Substitutions in an antibody Fv against a clan AA aspartic protease

The target is a clan AA aspartic protease from Cyanobacteriota.

Target sequence: MIHGVVNLRREATLSLVVGNYSSGQREFINTVIDTGFDGFLSLPSEIITRLGLPWTISNPATLGDGSEVLFDFYTATVIWDGQYREVDIAASETEPLLGMAMLYGYRLQVDNVEGGIVEIKAL

Starting Fv, with VH and VL each numbered sequentially: VH: QVQLVQSGAEVKKPGASVKVSCKASGYTFTKHHINWVRQAPGQGLEWMGWINPKNGTTDYAQKVQGRVTMTADTSTSTAYMDLRSLRSDDTAVYYCARLLLISNEGDEDVWGQGTTVTVSS VL: DIVMTQTPLSLSVTPGQPASISCKSSQSSWEIESNAFRYWYLQKPGQPPQLLIYELSKDASGVPDRFSGSGSGTDFTLKISRVEAEDVGIYYCMQEIFYLPTFGQGTKVEIK

Folding the sequences together gives this model.
């Protein structure tokens, strides 16, 4: 069972340990669950560098002005639903986001009040 | 059969160093961390650190950071714990262990027999 | 630093009676519930520790079914339904987060 909490900014949050499997380096990351994000997890470059996460690929995305920008992806290990899971990390300077790829196969339930329970349960 | 067999007891003076060996057999040595755990007389278990034999990376407990070096020799399937600048409160039984932490493949929790290190003037 | 607090520290039990040992993590329940693995060990006199319970409630191979683990949040418990003479020793809880194990201080169980 995976549990999180709704914060003062009315965001559904989950504390997740993110690590580098090879080095054993790890860090607790407070993530914001974002159902509009289709990836697994996004992290700012400072955290990616601090954990030494290996680069995997760059993918283009189109910005609102029509320009294309390459986004870098990395590989990390998380603990998810009682198991270690290797996931793709999108490099982004926003707050850490937890996306729909991570939640695939799970029910997300949010008691949307300050301090409300966030529950994620396998289907 | 998975086994961890440790080197024999040591008696040391304060300021000396000790190097304890831990020979693994019955499994793929590089597939699992080797943890070191010590136990002072009449005291509880104290985790000291681990080594990943595949790439030589280590993580050490704060209390021993700077005094300990953990190494692994994959050609002999042997892990080593070297503790320097010994003090009387380093007197303990030192265990190596393959803890059932992360691996899902036929894994077991396996402990060495322990190595008694006595630090006395 | 993570601290694992066991209660009681010592327990004297009449054979055939139940025993219960509790362990509490100093970390927040949100960090522990999703990210921690929890274990119980027994160290019999003169022996290395041996695993009893892994992943909170799963009995290790060869462990009698009178041992059971449970818990939620920061707290987890080992129960022995009927203590036998062979159960004497020191019981340790252990919490692991991403290759970082932390042991509790131990609970000595004796037969009275």
């Amino acid at each position: 069972m995976i549990h999180g909490v709704v914060n003062l900014r009315r965001e559904a949050t989950l504390s997740l340990v993110v690590g580098n499997y090879s080095s054993g380096q790890r860090e607790f990351i407070n993530t914001v669950i974002d159902t509009g994000f289709d990836g697994f997890l996004s992290l700012p470059s400072e955290i990616i560098t601090r954990l030494g996460l290996p680069w995997t690929i760059s993918n283009p995305a189109t910005l609102g002005d029509g320009s294309e920008v390459l986004f870098d992806f990395y590989t990390a290990t998380v603990i998810w639903d009682g198991q270690y899971r290797e996931v793709d990390i999108a490099a982004s300077e926003t707050e850490p986001l937890l996306g729909m790829a991570m939640l695939y196969g799970y029910r997300l339930q949010v008691d949307n009040v300050e301090g409300g329970i966030v529950e994620i349960k396998a289907l | 059969q998975v086994q961890l067999v440790q080197s024999g007891a040591e008696v040391k003076k304060p300021g000396a160093s000790v190097k304890v060996s831990c020979k693994a057999s019955g499994y793929t040595f590089t597939k699992h961390h080797i943890n070191w755990v010590r136990q002072a007389p009449g005291q509880g278990l104290e985790w000291m650190g681990w080594i990943n034999p595949k790439n030589g990376t280590t993580d050490y407990a704060q209390k021993v950071q700077g005094r300990v070096t953990m190494t692994a020799d994959t050609s002999t399937s042997t892990a080593y714990m070297d503790l320097r600048s010994l003090r009387s409160d380093d007197t303990a039984v030192y265990y190596c262990a393959r803890l059932l932490l992360i691996s899902n493949e036929g894994d077991e929790d396996v402990w060495g027999q322990g190595t008694t290190v006595t630090v006395s003037s | 630093d993570i601290v694992m607090t066991q209660t009681p520290l010592s327990l004297s039990v009449t054979p055939g009676q139940p025993a219960s040992i509790s362990c509490k993590s100093s970390q927040s329940s949100w960090e522990i519930e999703s990210n921690a693995f929890r274990y119980w060990y027994l160290q019999k006199p003169g022996q290395p520790p041996q695993l009893l319970i892994y992943e909170l409630s799963k009995d290790a191979s060869g462990v009698p079914d009178r041992f059971s683990g449970s818990g939620s949040g920061t707290d987890f418990t080992l129960k022995i339904s009927r203590v036998e003479a062979e159960d004497v020793g020191i019981y340790y809880c252990m919490q692991e987060i991403f290759y970082l194990p932390t042991f509790g201080q131990g609970t000595k169980v004796e037969i009275k």

Nothing here is measured in the laboratory; every structure and every effect on binding is a model's prediction.

Round 1 puts lysine in place of VL Glu33, a CDR-L1 residue that hydrogen-bonds with target His3. The predicted effect is strongly negative, and the starting design remains the incumbent. The model cannot place the variant reliably, perhaps because lysine reverses the charge and cannot accept a hydrogen bond from histidine.

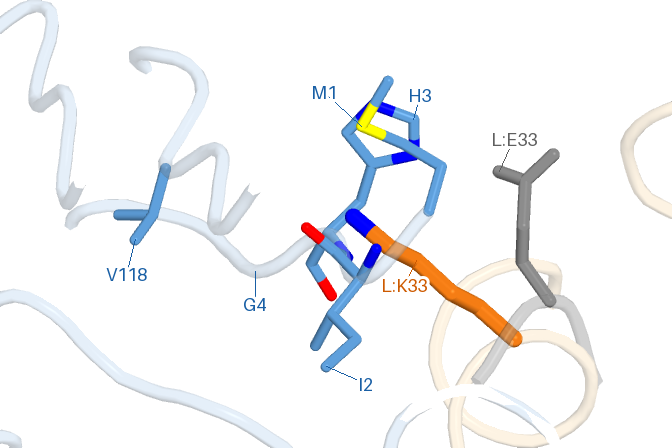
Lysine (orange) in place of VL Glu33 (gray), overlaid on the earlier pose, with target residues including Ile2, His3 and Gly4 in blue. Each close-up shows one of several predicted models, with close polar atoms joined by dashes; the description keeps to bonds found in a majority of the models.

Round 2 tries isoleucine in place of VL Ser34 and valine in place of VL Asn35. The serine hydrogen-bonds to the target backbone at His3; the asparagine does so at Ser15 and Val17 while resting against Leu16, Val17 and Phe28. The pair is far inferior by the score and is dropped. No dependable complex emerges. Neither new side chain can form hydrogen bonds, a plausible cause, though their effects cannot be separated.

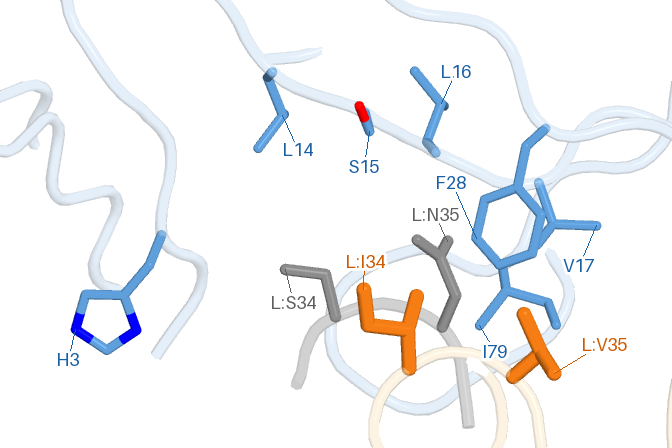
Isoleucine and valine in place of VL Ser34 and Asn35, with target His3, Ser15, Val17 and Phe28.

In round 3, arginine goes in place of VL Glu96, which hydrogen-bonds from CDR-L3 to target Tyr84. By the model, this variant is much less likely to bind, so glutamate stays. Its position on the target is uncertain, but a long, positive side chain probably suits a hydrogen-bond acceptor's site poorly.

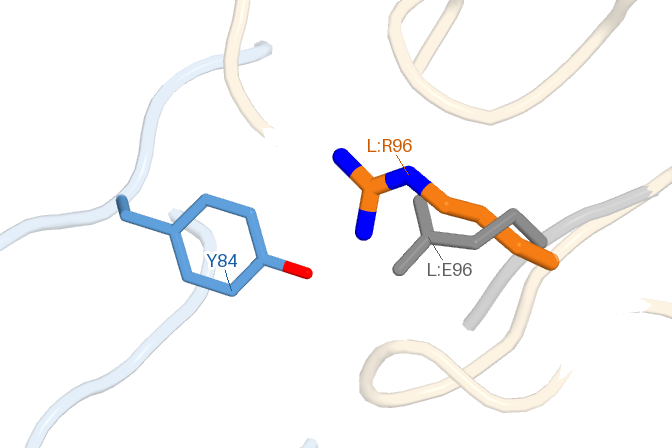
Arginine in place of VL Glu96, overlaid on the earlier pose, with target Tyr84.

Round 4 places glutamine in place of VL Ile97, which lies against target Val17 and Phe28. The predicted effect is large and negative, and the incumbent holds. There is no trustworthy structure to inspect, though a polar amide is presumably a poor partner for these hydrophobic residues.

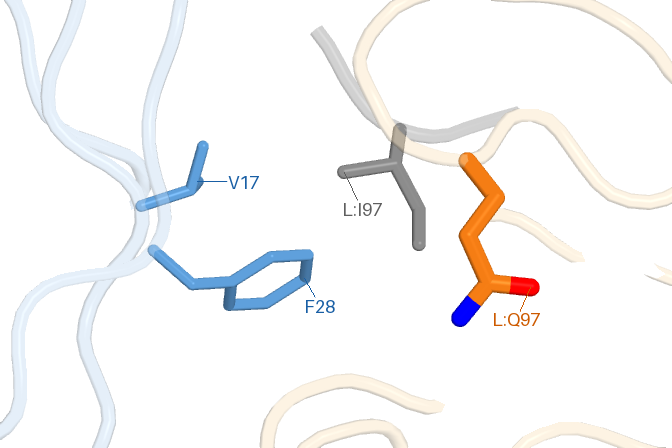
Glutamine in place of VL Ile97, overlaid on the earlier pose, with target Val17 and Phe28.

Round 5 combines isoleucine in place of VL Gln27 with aspartate in place of VL Phe98. The glutamine only grazes target Phe28. The phenylalanine contacts target Val17, Gly19, Asn20, Gly24, Arg26, Thr77 and Tyr84, and its backbone hydrogen-bonds with Arg26. Far inferior by the score, the variant is set aside. It finds no clear binding mode. Replacing a well-surrounded ring with a charge is the likelier cause, but neither substitution is tested alone.

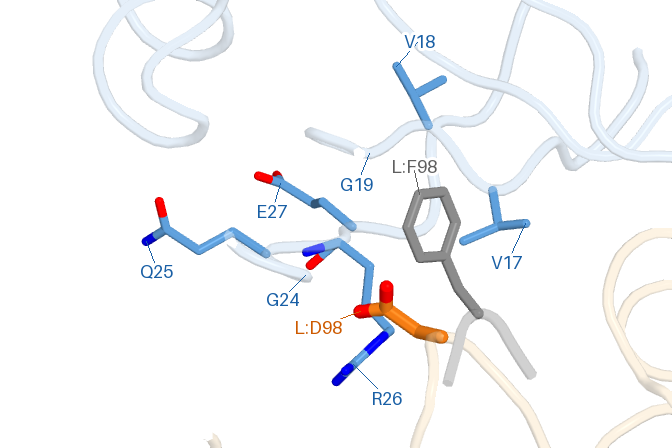
Aspartate in place of VL Phe98, overlaid on the earlier pose, with target Val17, Gly19, Gly24 and Arg26.

Round 6 moves to CDR-H3, with methionine in place of VH Ile102, which rests on target Tyr84. The predicted effect is positive, and this variant becomes the incumbent. Methionine only brushes that tyrosine, so the contacts do not explain the gain. An unbranched, flexible side chain may simply be easier to accommodate.

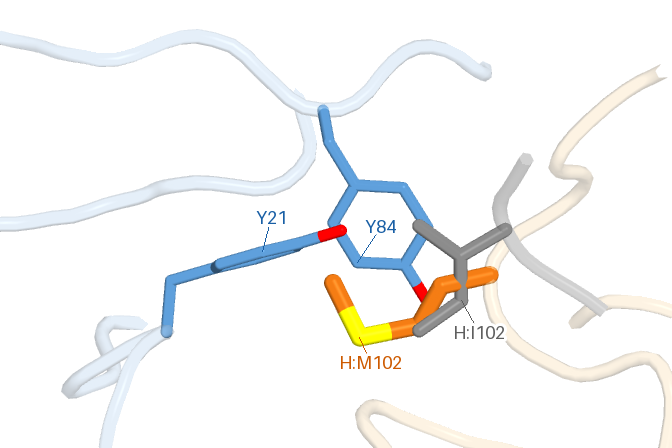
Methionine in place of VH Ile102, with target Tyr21 and Tyr84.

Round 7 puts leucine in place of VH Asn55 and asparagine in place of VL Phe98. In the incumbent, the former lightly touches target Ser22, while the latter adds target Tyr21 and Ile79 to its earlier contacts. The model finds the variant much less likely to bind, and neither substitution is kept. Its placement is unresolved. A small amide probably cannot cover the ring's footprint, although the leucine may also contribute.

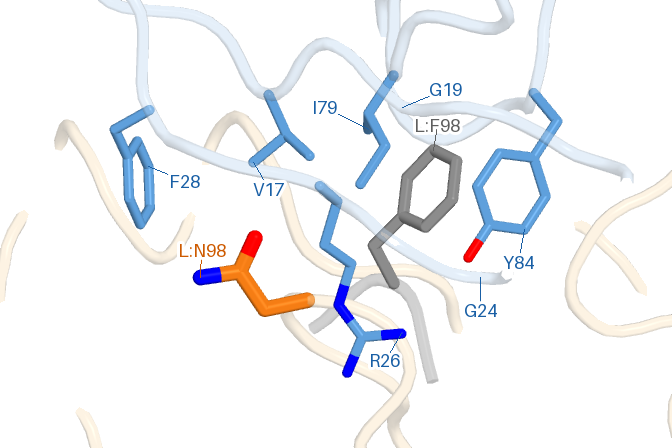
Asparagine in place of VL Phe98, with target Val17, Gly19, Arg26, Ile79 and Tyr84.

Round 8 tests leucine in place of VL Phe98 alone, at the same broad patch around target Val17, Arg26 and Tyr84. The predicted effect is strongly negative, so phenylalanine remains. No convincing complex forms in the model. Hydrophobicity alone seems insufficient here; the ring's size and flat shape probably matter too.

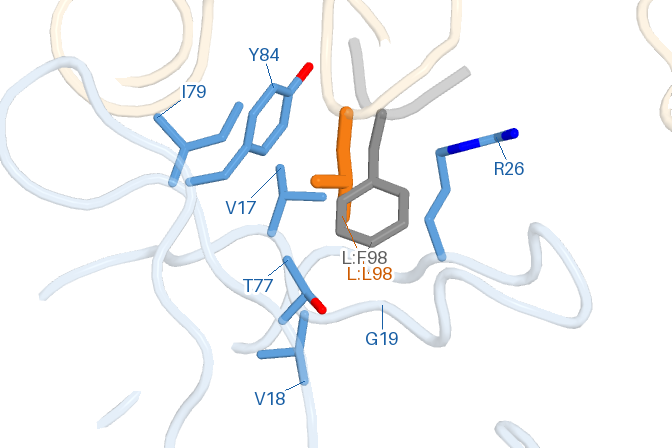
Leucine in place of VL Phe98, with target Val17, Gly19, Arg26, Thr77 and Tyr84.

Round 9 pairs threonine in place of VH Asn55 with leucine in place of VH Met102. The old residues skim target Ser22 and Tyr84, respectively. The result is inferior by the score, leaving the incumbent unchanged. Threonine makes no consistent contact, while leucine settles against target Tyr84. As with isoleucine, closer contact there does not come with a better outcome, though either substitution could be responsible.

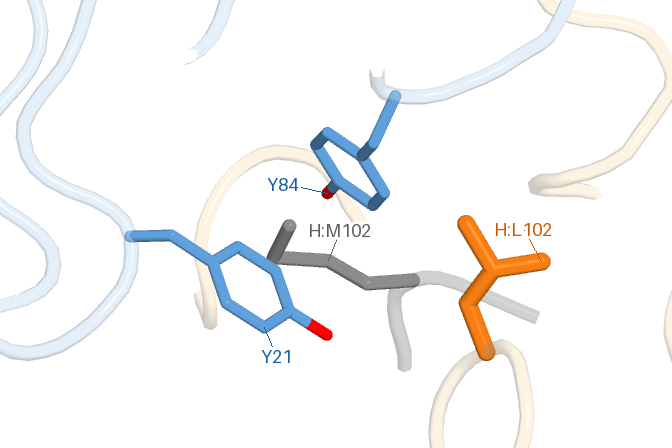
Leucine in place of VH Met102, with target Tyr21 and Tyr84.

Round 10 introduces glutamate in place of VL Leu100, which just reaches target Arg26. Binding becomes much less likely, by the model, and leucine is retained. The variant has no reliable pose, and so faint an original contact does not explain the loss. A nearby arginine is no guarantee that an added acid will help.

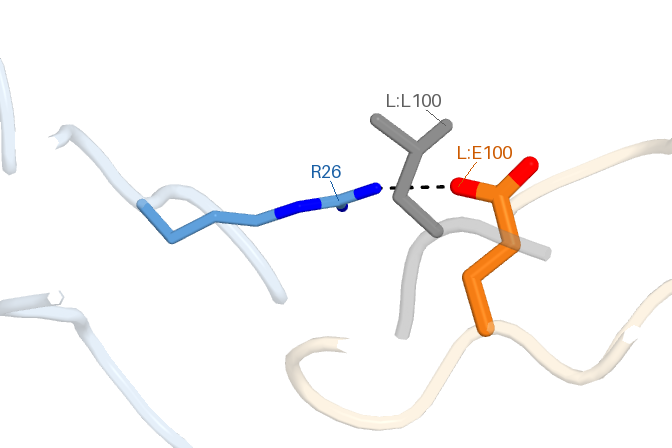
Glutamate in place of VL Leu100, with target Arg26.

Round 11 puts tyrosine in place of VL Phe98, on the patch around target Val17 and Arg26, and phenylalanine in place of VL Tyr99, which leans on target Gly24. The exchange is far inferior by the score and is discarded. The model settles on no clear arrangement. The added hydroxyl may crowd a close-fitting site, but the one removed next door could also matter.

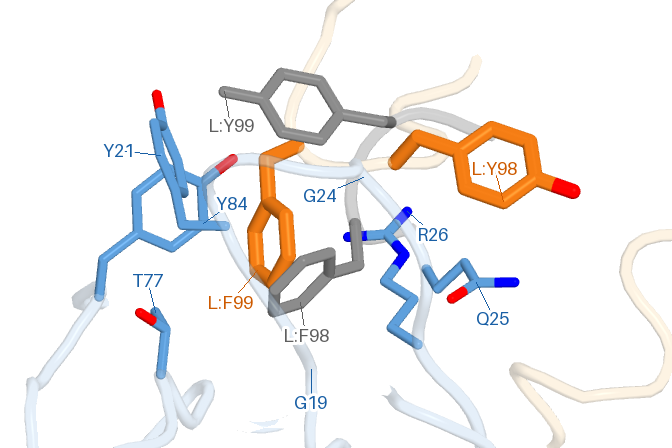
Tyrosine and phenylalanine in place of VL Phe98 and Tyr99, with target Tyr21, Gly24, Arg26 and Tyr84.

Round 12 tries asparagine in place of VL Ser34, now only loosely touching target Ile2, His3 and Ile79, and leucine in place of VL Tyr99, which contacts target Gly24. The predicted effect is positive, and both enter the incumbent. Asparagine meets target Ile2 and hydrogen-bonds to the His3 backbone, while leucine lies against target Tyr21. VH Trp50, Asn55 and Asn104 gain contacts with target Ser23, Ser22 and Tyr84, respectively. Meanwhile, VL Glu96 loses its hydrogen bond to target Tyr84, VL Phe98 its contact with that tyrosine, and VL Ile97 its contact with target Val17. Asparagine's longer polar reach may help, but the credit belongs to the pair.

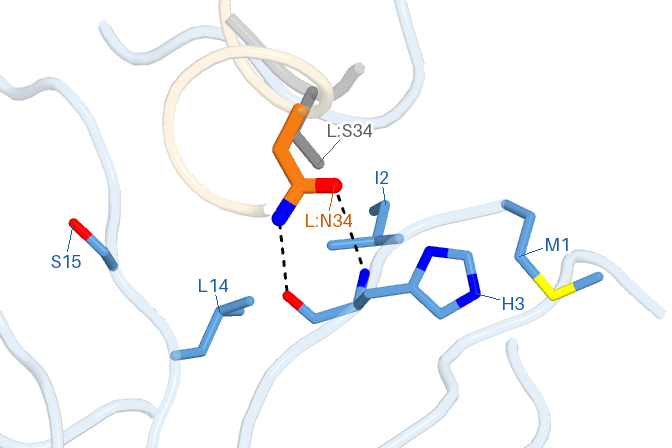
Asparagine in place of VL Ser34, with target Ile2, His3 and Ser15.

In round 13, glutamine goes in place of VL Trp30, which rests against target His3. The predicted effect is about neutral, and the incumbent keeps tryptophan. Glutamine only grazes target Ser15. VL Asn34 gains a hydrogen bond to that serine's backbone as VL Glu31 loses contact with it, and VL Phe37 and Glu96 engage target Tyr84 as VH Asn104 lets go. These shifts may offset one another, and the large ring appears dispensable.

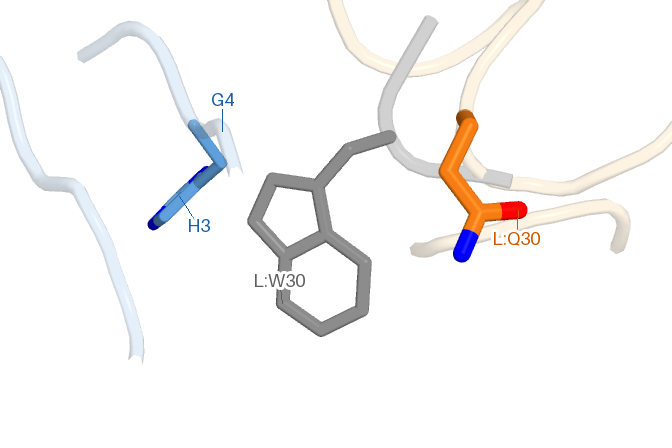
Glutamine in place of VL Trp30, with target His3 and Gly4.

Round 14 revisits leucine in place of VL Phe98, which now touches target Val17, Gly19, Asn20, Tyr21, Arg26 and Thr77. By the score it is far inferior, and the ring stays. Leucine keeps the backbone hydrogen bond to target Arg26 and adds one to Tyr84, but no longer reaches Asn20 or Tyr21. That shorter reach may explain the loss, which new contacts from VL Glu33, Phe37 and Glu96 do not offset.

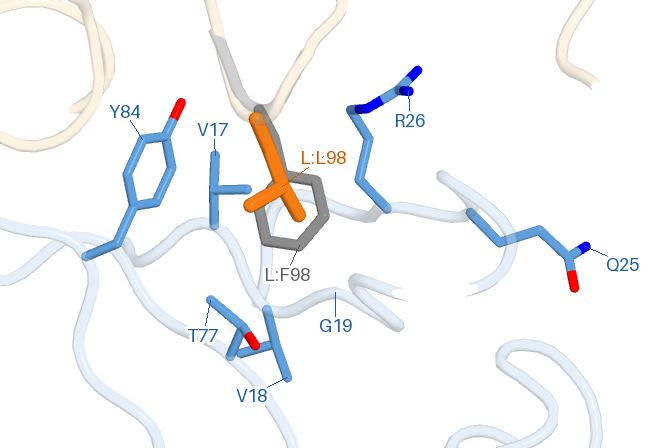
Leucine in place of VL Phe98, with target Val17, Gly19, Arg26, Thr77 and Tyr84.

Round 15 combines alanine in place of VH Thr57, which contacts target Ser23, with valine in place of VL Phe37, which contacts target Ile79, Gly82 and Gln83. This variant is much more likely to bind, by the model, and becomes the incumbent. Alanine still meets target Ser23, and valine sits against target Ile79, Gly82 and Tyr84. VH His33 and Asn55 gain hydrogen bonds to the target backbone at Tyr21 and Ser22, and VL Glu55 reaches target Gln83, while VH Trp50, VH Asn104 and VL Ile97 give up some contact. Smaller side chains may let the surfaces settle together, though neither substitution is isolated.

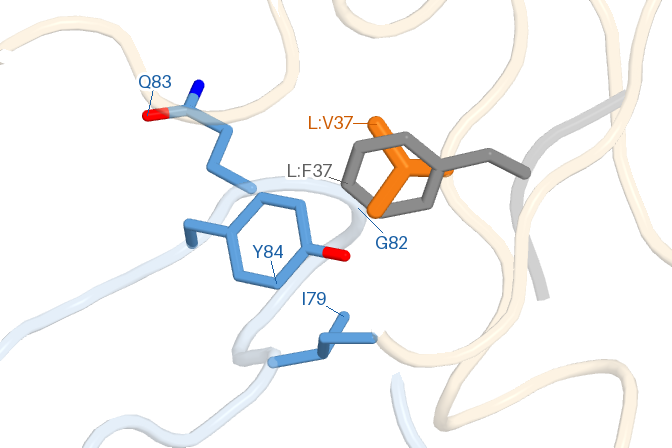
Valine in place of VL Phe37, with target Ile79, Gly82, Gln83 and Tyr84.

Round 16 puts aspartate in place of VL Glu96, which in this incumbent both presses against and hydrogen-bonds with target Tyr84. The predicted effect is positive, and the substitution is kept. Aspartate retains just the hydrogen bond, suggesting that a shorter acid supplies it with less crowding.

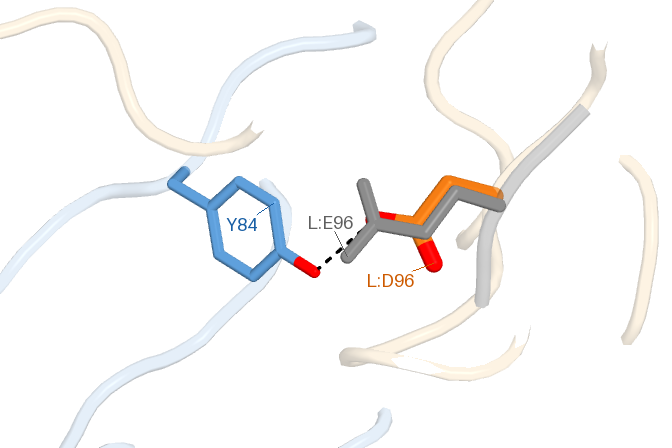
Aspartate in place of VL Glu96, with target Tyr84.

The best design overall carries VH Ala57 and Met102 with VL Asn34, Val37, Asp96 and Leu99. It is far superior to the start by the score, and its interface is predicted with confidence.

Its sequence is: VH: QVQLVQSGAEVKKPGASVKVSCKASGYTFTKHHINWVRQAPGQGLEWMGWINPKNGATDYAQKVQGRVTMTADTSTSTAYMDLRSLRSDDTAVYYCARLLLMSNEGDEDVWGQGTTVTVSS VL: DIVMTQTPLSLSVTPGQPASISCKSSQSSWEIENNAVRYWYLQKPGQPPQLLIYELSKDASGVPDRFSGSGSGTDFTLKISRVEAEDVGIYYCMQDIFLLPTFGQGTKVEIK

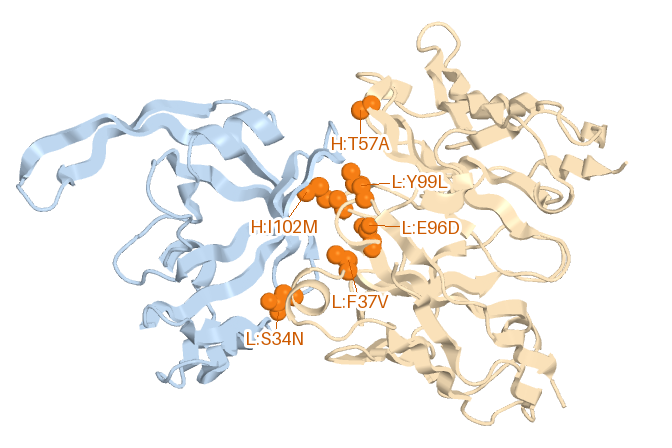
The whole final complex, with the target pale blue, the binder pale orange and side chains that differ from the start as orange spheres.

Against this target, the predictions favor phenylalanine at VL 98, spanning target Val17, Gly19 through Tyr21, Arg26, Thr77 and Tyr84. They favor polar side chains that reach the target backbone: VL Asn34 and Asn35 at target His3, Ser15 and Val17, and VH His33, Asn52 and Asn55 at the target's Tyr21 and Ser22 loop. Around target Tyr84, the preferred combination is a short acid at VL 96, flexible methionine at VH 102 and compact valine at VL 37. Small VH Ala57 and hydrophobic VL Leu99 adjoin the target loop, and VH Asp59, never varied, forms a salt bridge with target Arg26.

The predictions disfavor every tested variant lacking VL Phe98, along with positive charge at VL 33 or 96, hydrophobic residues at VL 34 and 35 together, glutamine at VL 97 and glutamate at VL 100. Overall, they appear to reward close fit and well-placed hydrogen bonds more than added bulk.